The binder covers a mixed surface on its target, a predicted enzyme of the cupin superfamily from Serpentinimonas maccroryi; the sequence may be only one domain of it. Cupins are named for their small barrel of β-strands. The covered surface joins several strands to nearby loops. One part is rich in arginine, another carries scattered acids, and between them lies a patch of small and greasy residues. The binder is a nanobody, a single antibody domain that reaches its target mainly through three loops, CDR1 to CDR3.

All structures here are computed, and every effect on binding comes from a structure prediction model's own scoring of the interface; nothing was measured. Numbering runs straight along each chain.

Target sequence: MSEHDLFRFGPLPSGEPELSRPRRDRRIAGLPLRQTWDLLDAPLQGARTFSTGLWRCEVGEWAIAFGPTEREVFTVLEGRCRIRRDDGSHVEAGPGQTIHIPPGFTGSFQVLEAVLKVYVIVE

Starting nanobody: DVQLQASGGGSVQAGGSLRLSCVASQNITSFSIMGWYRQVPGSQRERVALITRLGTAYAGSVEGRFTISRDNAKNSIYLQMNNLKPEDSAVYYCRAKNPDGYWGQGTQVTVSS

Computed backbone of the complex, before any changes:
């Protein structure tokens, strides 16, 4: 797939995902399997990237730390999750709701019900 | 755990060239984004170059002088650094993302005038 192609994807993923689990040093709860359908990783000026795809994750929680230029917007298609701040507060999303994670964010990603999301990440 | 081993640093005079290598402990085709960063003591790491399946990109300060490449058979990425300047002196780090970010150990590049 070329970065110059017009294409449509979702709501259901197709094809083989990349599998991963949270890094051992970042796990808070569970051993959630993550499935990533990375549909586009386009290089941007200044050695940055634009990425988009679909993602599934089992119930669990892990620490996240976003880089100083890393930003994510995602929309939940199935399930329920929370992005928790270090101070204990959080933002929760279920189907149809969208979360923005800003550059430099530290906290955790918590999956309450197995999630399917569409994501866009610039970094 | 993913390990990245950077090497190829050294000392050169201004105008010289170096080639950095980064070898991954697992198949690099599993990383959607790989790249090189550099850091001068007391500063934040800054972007230098990246490579994805779709292409490459560079920081403005190195464009035209540095080239990133990937060799899947050797499980490695490289940074060819030409026409080096004293301001290129730094510790260079490789990075890979899947989707967690992993950092290599740095390799020192020193460019003397």
């Amino acid at each position: 797939m070329s970065e110059h192609d017009l294409f449509r994807f979702g709501p259901l993923p197709s094809g083989e995902p990349e599998l991963s689990r949270p890094r051992r040093d970042r796990r808070i709860a569970g051993l959630p399997l993550r499935q990533t359908w990375d549909l586009l990783d386009a290089p941007l000026q200044g050695a940055r990237t634009f990425s988009t795809g679909l993602w599934r994750c089992e119930v669990g929680e892990w620490a996240i730390a976003f880089g100083p230029t890393e930003r994510e917007v995602f929309t939940v298609l199935e399930g329920r999750c929370r992005i928790r701040r270090d101070d204990g507060s959080h933002v929760e999303a279920g189907p149809g709701q969208t979360i923005h994670i800003p550059p430099g964010f530290t906290g955790s990603f918590q999956v309450l019900e197995a999630v399917l999301k569409v994501y866009v990440i610039v970094e | 755990d993913v390990q990245l081993q950077a090497s190829g640093g050294g000392s050169v005079q201004a105008g010289g060239s170096l080639r950095l290598s980064c070898v991954a402990s697992q198949n690099i085709t599993s990383f959607s984004i790989m790249g090189w960063y550099r850091q001068v003591p007391g500063s934040q790491r800054e972007r230098v170059a990246l490579i994805t399946r779709l292409g490459t990109a560079y920081a403005g300060s190195v464009e035209g002088r540095f080239t990133i490449s990937r060799d899947n058979a050797k499980n490695s990425i490289y940074l060819q650094m030409n026409n080096l300047k004293p301001e290129d002196s730094a510790v260079y780090y490789c990075r890979a993302k899947n989707p967690d970010g992993y950092w290599g150990q740095g390799t020192q590049v020193t460019v003397s005038s």

In the starting model, CDR1 places S32 and I33 near the target's D38, D41 and T49. CDR2 lays L50 and L54 over the greasy patch around the target's L40, P43 and A47, while framework residue R47 sits beside it. CDR3 faces the charged side: D100 and Y102 meet the target's R23, D100 also pairs with the target's R34, and R95 and K97 pair with target acids. This is the first incumbent.

## Step 1: S to D at position 32

S32 sits in CDR1, where its small polar side chain hydrogen-bonds to the target's D38. The swap puts a negatively charged side chain in its place.

The swap is predicted to be deleterious, and the incumbent stays. The model finds no reliable placement for D32. Repulsion is the likely reason, since the new acid would face the target's own acids, D38 and D41.

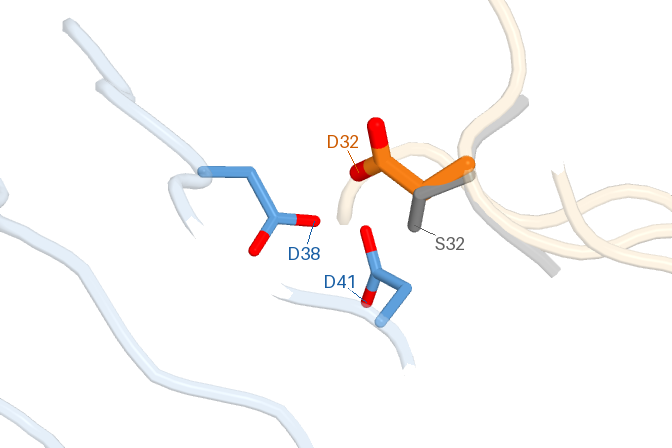
S to D at position 32, near the target's D38 and D41; the old side chain is gray, the new one orange and the target's residues blue. In every panel, a dashed line is a polar contact in that particular model; the description keeps to bonds found in a majority of the models.

## Step 2: S to L at position 30

S30, also in CDR1, lies at the edge of the interface and only grazes the target's E18. Leucine is larger and has no polar group on its side chain.

This variant scores below the incumbent, which is kept. L30 has no dependable position in the model. A greasy side chain probably gains little beside a charged residue such as the target's E18.

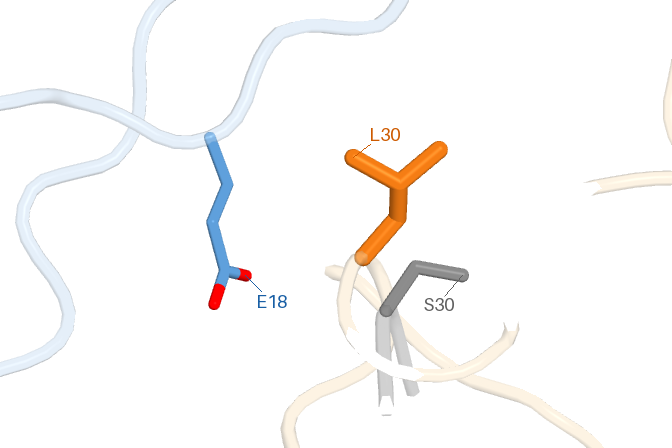
S to L at position 30, beside the target's E18.

## Step 3: D to I at position 100

D100 is in CDR3. Its side chain hydrogen-bonds to the backbone of the target's R23, packs against that residue, and forms a salt bridge with the target's R34. Isoleucine replaces the acid with a branched, greasy side chain.

The modelled interface deteriorates, so D100 remains. The model cannot place I100 with confidence. Isoleucine has no charge to offer the target's arginines, which probably accounts for the loss.

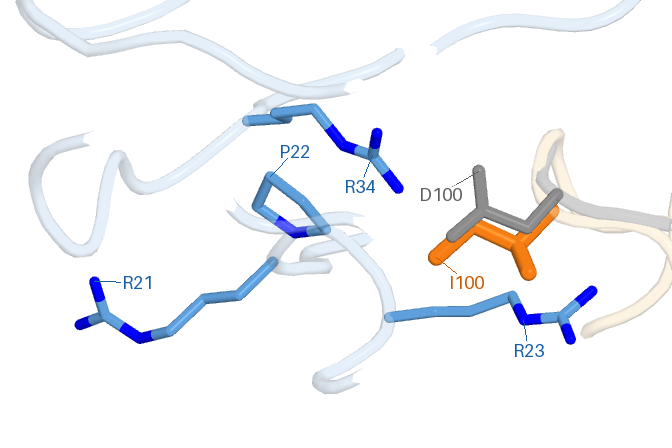
D to I at position 100, laid onto the earlier design's pose, with the target's R21, P22, R23 and R34.

## Step 4: T to V at position 56

T56 is a CDR2 residue in light contact with the target's P43. Valine has nearly the same size and shape but lacks the hydroxyl group.

Even this modest swap is predicted to be deleterious, and the incumbent is unchanged. V56 is not placed reliably. The contacts do not explain the result, because threonine was touching so little to begin with.

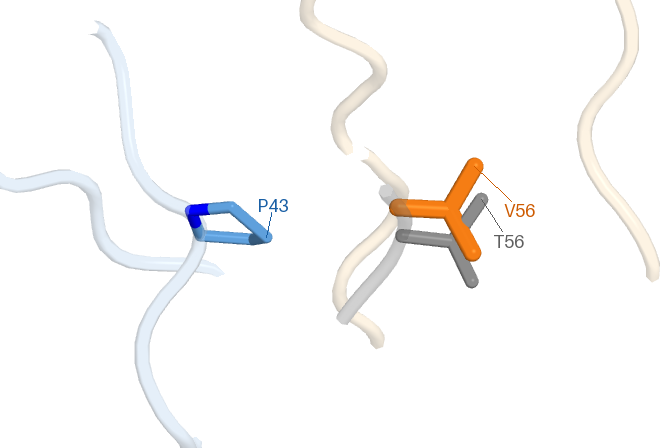
T to V at position 56, near the target's P43.

## Step 5: L to K at position 54

L54, in CDR2, packs against the target's E3, L40 and A42. Lysine is long and positively charged, so it could in principle pair with E3 while giving up leucine's greasy surface.

The variant scores below the incumbent, and L54 stays. No trustworthy pose emerges for K54, and no salt bridge to the target's E3 is seen. The likely cost is placing a charge where the target's L40 and A42 offer only greasy contact.

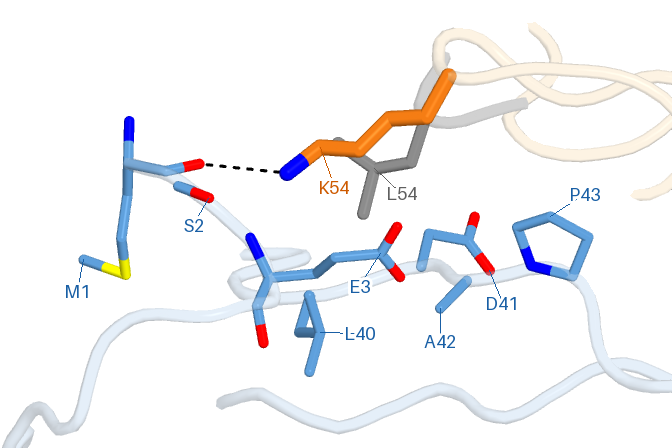
L to K at position 54, with the target's E3, L40, A42 and neighbouring residues.

## Step 6: D to Q at position 100

This step returns to D100, with its salt bridge to the target's R34 and its contacts with the target's R23. Glutamine is polar and can still hydrogen-bond, but it is longer and uncharged.

The modelled interface again deteriorates, and the aspartate is retained. Q100 has no well-defined position. Polarity alone seems not to replace a negative charge facing the target's arginines.

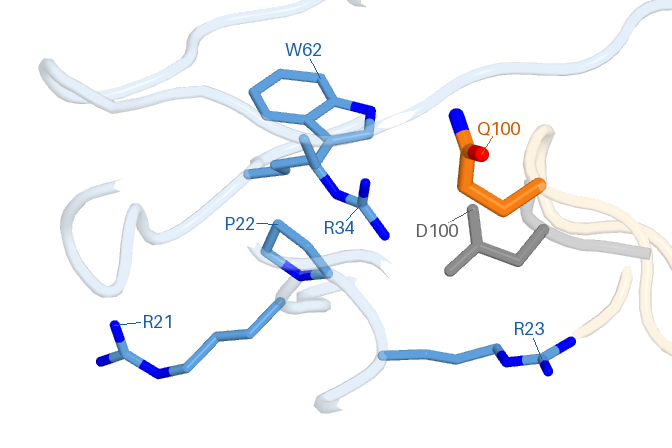
D to Q at position 100, with the target's R21, P22, R23, R34 and W62.

## Step 7: G to A at position 101

G101 follows D100 in CDR3. Having no side chain, it meets the target through its backbone, which hydrogen-bonds to R23. Alanine adds a single methyl group.

This swap is predicted to be strongly beneficial, and A101 joins the incumbent. The backbone hydrogen bond to the target's R23 is still there, with no new contact listed. The contacts therefore leave the large gain unexplained.

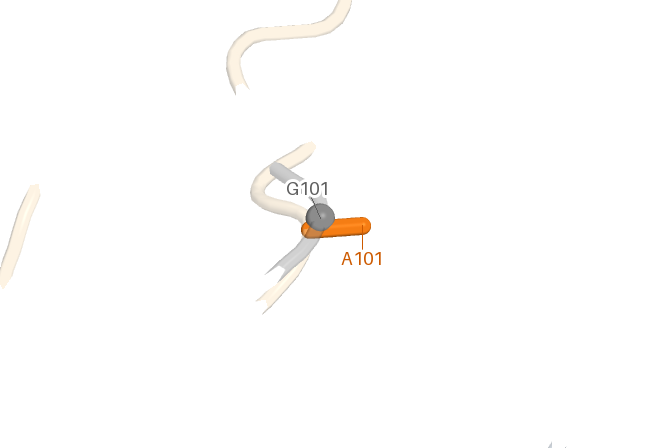
G to A at position 101, where no target residue is close enough to be drawn.

## Step 8: S to T at position 30

With A101 in place, attention returns to S30 at the rim, where it brushes the target's E18. Threonine keeps the hydroxyl and adds a methyl group.

The swap is predicted to be neutral, and the incumbent keeps its serine. T30 now packs against the target's E18, but this brings no clear benefit. The extra methyl is probably too small a change to matter at this edge.

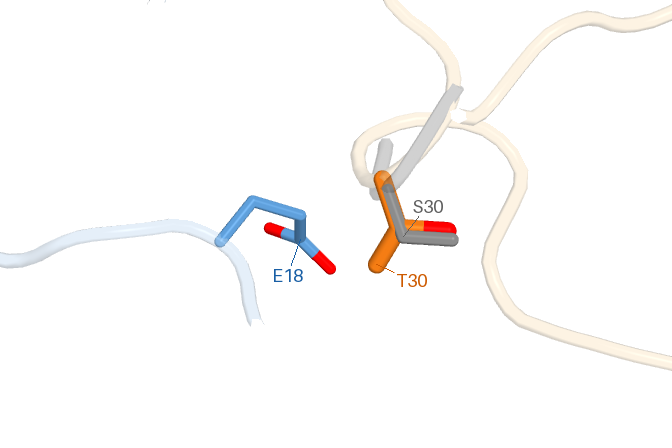
S to T at position 30, beside the target's E18.

## Step 9: Y to N at position 102

Y102, near the end of CDR3, packs its aromatic ring against the target's R23. Asparagine is much smaller, polar and not aromatic.

The variant scores far below the incumbent, and Y102 stays. The model gives N102 no firm position. Losing the broad ring that covers the target's R23 is the likely cause.

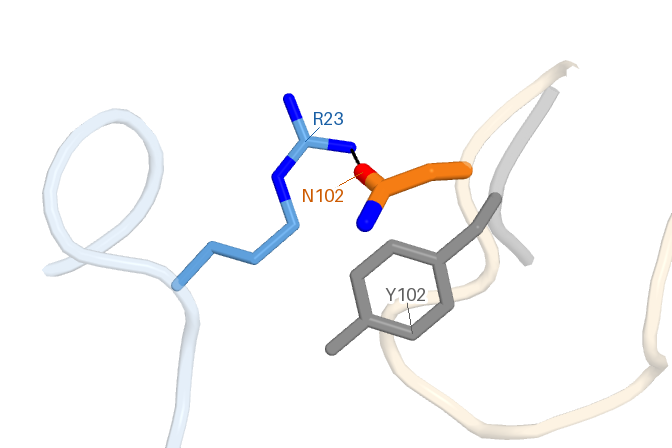
Y to N at position 102, near the target's R23.

## Step 10: N to G at position 98

N98 is in CDR3 and makes only faint contact with the target's E18, S20 and R34. Glycine removes its side chain altogether.

The modelled interface improves, and G98 is carried forward with A101. G98 itself has no steady contact with the target. Around it, L54 packs on the target's L40, P99 on S20 and K97 on E123, while K97 loses its salt bridges with the target's E70 and E123. With contacts both won and lost, the cause stays open; less bulk at position 98 may let its neighbours settle closer.

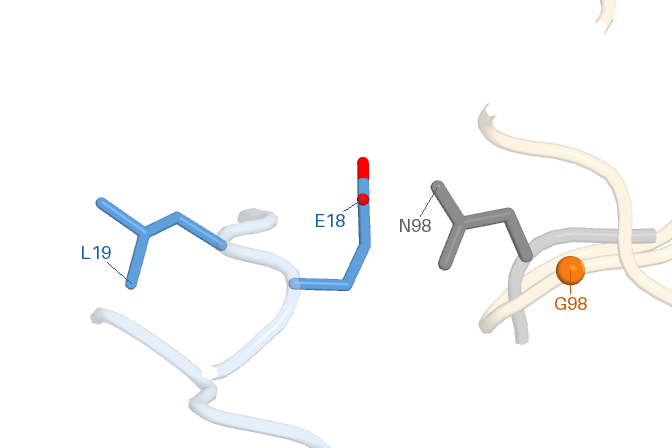
N to G at position 98, with the target's E18 and L19.

## Step 11: A to M at position 57

A57 is a small CDR2 residue lying lightly against the target's P43, L44 and A47. Methionine is greasy too, but much longer.

The swap is predicted to be severely deleterious, and the incumbent keeps A57. M57 finds no convincing place in the model. The space beside these target residues is probably too tight for a long side chain.

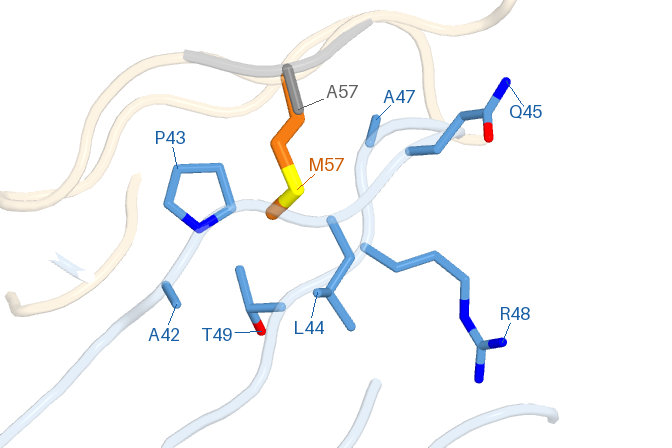
A to M at position 57, laid onto the earlier design's pose, with the target's P43, L44, A47 and neighbours.

## Step 12: P to M at position 99

P99, between G98 and D100 in CDR3, packs on the target's E18 and S20. Methionine is longer, more flexible and still greasy.

The result is neutral, so P99 remains. M99 does make contact, but with a different pair of target residues, T36 and W55. One set of packing contacts seems to have been traded for another of similar worth.

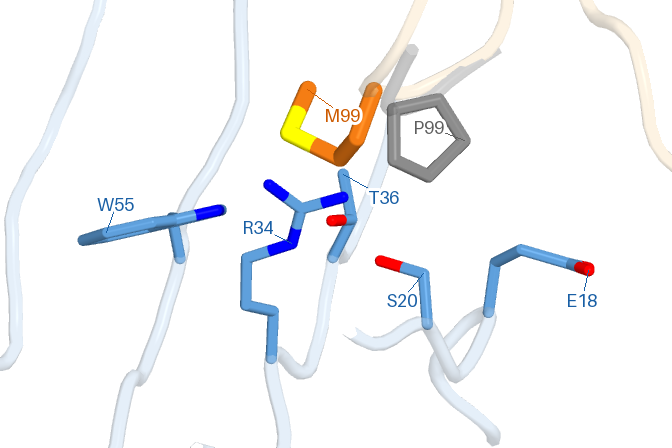
P to M at position 99, with the target's E18, S20, R34, T36 and W55.

## Step 13: Y to I at position 102

Y102 still packs on the target's R23. Isoleucine is greasy like part of tyrosine, but it has neither the ring nor the hydroxyl.

The modelled interface deteriorates sharply, and tyrosine is kept. I102 has no settled pose. Together with the asparagine result, this suggests that the aromatic ring is what serves the target's R23, beyond greasiness or polarity alone.

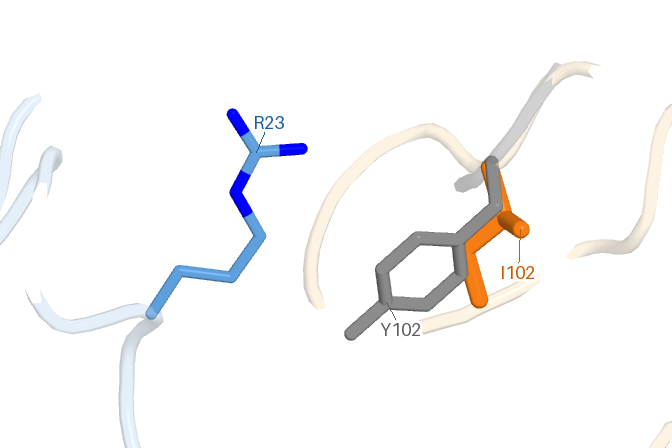
Y to I at position 102, near the target's R23.

## Step 14: A to F at position 57

A57 again lies lightly against the target's P43, L44 and A47. Phenylalanine brings a bulky, rigid aromatic ring.

This variant scores far below the incumbent, which does not change. The model offers no credible placement for F57. Like methionine before it, phenylalanine is probably too large for the room available.

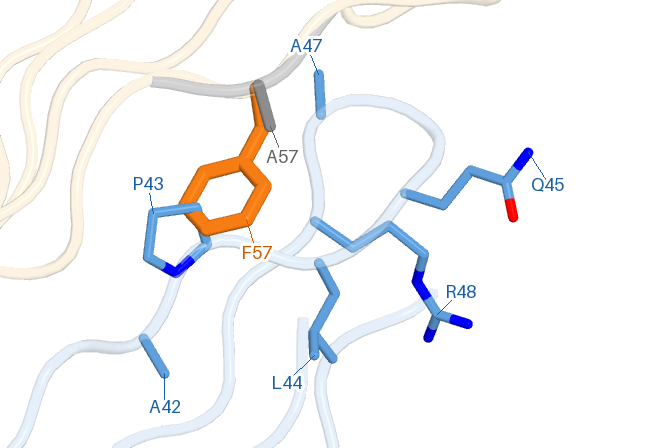
A to F at position 57, laid onto the earlier design's pose, with the target's P43, L44, A47 and neighbours.

## Step 15: P to D at position 99

P99 packs on the target's E18 and S20, with the target's R34 nearby. Aspartate replaces that greasy contact with a short, negatively charged side chain.

The swap is predicted to be highly beneficial, and D99 joins G98 and A101 in the incumbent. D99 forms a salt bridge with the target's R34, packs on it, and hydrogen-bonds to the target's W55. Elsewhere, S30 gains a hydrogen bond to the target's E18, and D100 one to the backbone of R23. Opposite charges meeting at the target's R34 are the likely main reason.

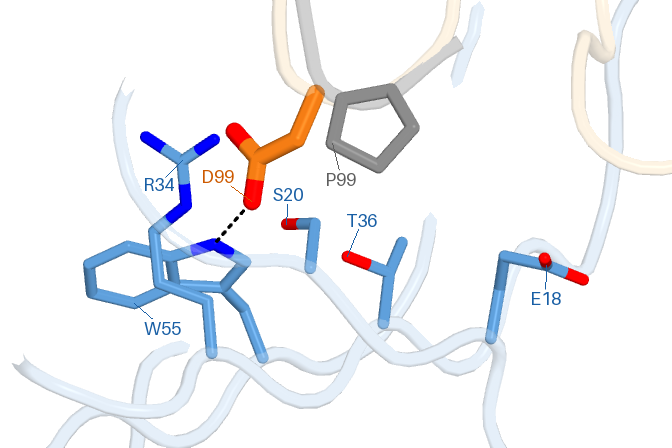
P to D at position 99, with the target's E18, S20, R34, T36 and W55.

## Step 16: G to W at position 55

G55, at the turn of CDR2, barely reaches the target's P43. Tryptophan is the largest side chain available.

The variant scores far below the incumbent, and G55 stays. This happens even though W55 of the binder packs on the target's D41, A42, P43 and T49 and hydrogen-bonds to the backbone of D41. Meanwhile CDR1 loses the hydrogen bonds from S30 to the target's E18 and from S32 to D38, along with I33's packing on D41. The bulk probably disturbs more than it adds.

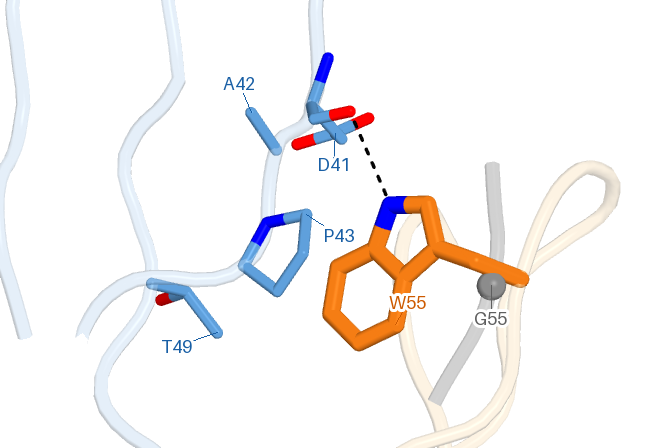
G to W at position 55, with the target's D41, A42, P43 and T49.

## Step 17: Y to F at position 58

Y58, in CDR2, meets the target through backbone hydrogen bonds with G46 and A47. Phenylalanine keeps the ring and drops the hydroxyl.

The swap is predicted to be neutral, so the incumbent keeps tyrosine. Both backbone hydrogen bonds persist. In CDR1, S32 gains a hydrogen bond to the target's D41 while S30 loses its own to E18. The hydroxyl of Y58 appears to contribute little here.

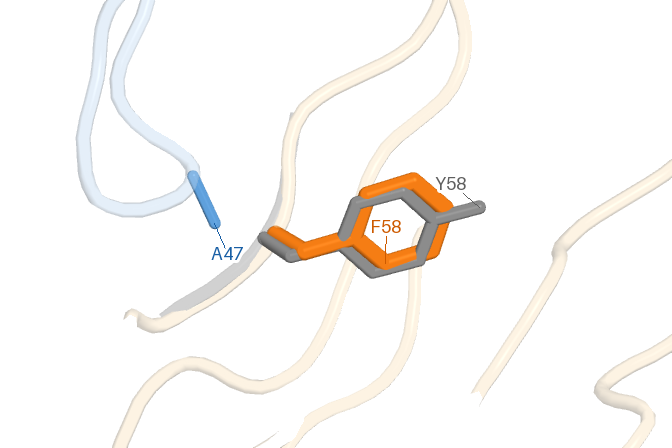
Y to F at position 58, near the target's A47.

## Step 18: D to E at position 100

D100 bonds to the backbone of the target's R23, packs on that residue and pairs with R34. Glutamate has the same charge on a side chain one carbon longer.

The modelled interface deteriorates severely, and D100 stays. Yet E100 keeps those contacts, also packs on the target's R34, and adds a salt bridge with R26. D99 gains a hydrogen bond to the target's S20, while S30 loses its bond to E18. The contacts do not account for so large a drop; the extra length may fit poorly.

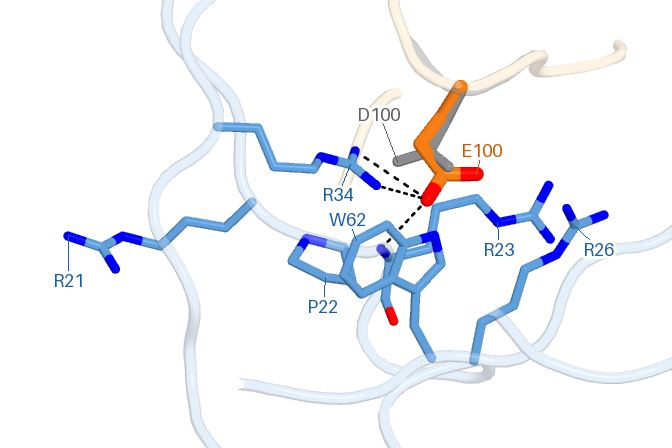
D to E at position 100, with the target's R21, P22, R23, R26, R34 and W62.

## The best design

The last incumbent is the overall best, and it is predicted to be far better than the start. It carries three swaps: N to G at position 98, P to D at position 99 and G to A at position 101.

Best nanobody: DVQLQASGGGSVQAGGSLRLSCVASQNITSFSIMGWYRQVPGSQRERVALITRLGTAYAGSVEGRFTISRDNAKNSIYLQMNNLKPEDSAVYYCRAKGDDAYWGQGTQVTVSS

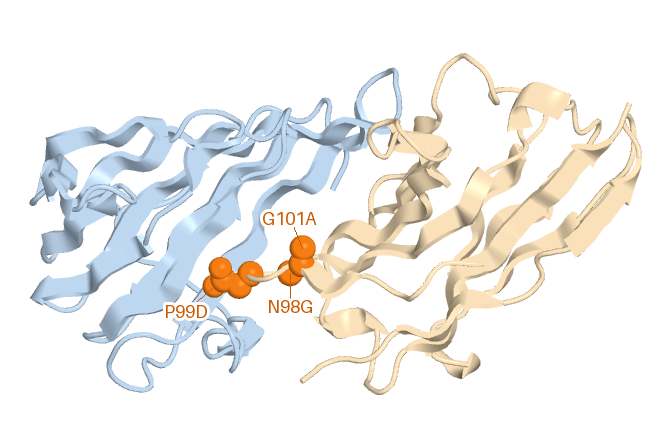
The whole final complex, with the target pale blue, the binder pale orange and the side chains that differ from the start shown as orange spheres.

## What this target wants from a binder

The predictions favor a CDR3 that brings negative charge to the target's arginines. Aspartate suits position 99, where it pairs with the target's R34, and position 100, where it meets both R23 and R34. Charge alone is not enough at position 100, since glutamate fares far worse than aspartate. Position 102 wants tyrosine's aromatic ring against the target's R23; neither a polar nor a greasy replacement serves. Glycine at 98 and alanine at 101 are also favored, though the contacts give no firm reason for either.

CDR2 should stay compact and greasy where it meets the target's small residues. Leucine suits position 54, alanine suits 57 and glycine suits 55. Large side chains at 55 and 57 are best avoided, as is a positive charge at 54. Position 58 accepts tyrosine or phenylalanine, with its backbone making the listed contacts. Threonine is preferred to valine at 56, for reasons that remain unclear.

In CDR1, small polar residues suit the target's acids: serine at 32, and serine or threonine at 30. Another acid at 32 or a greasy leucine at 30 is disfavored.

Other binder residues, including R47, L50, T52 and R95, also contact the target in the final model. No swap tests them, so their importance is only suggested by those contacts.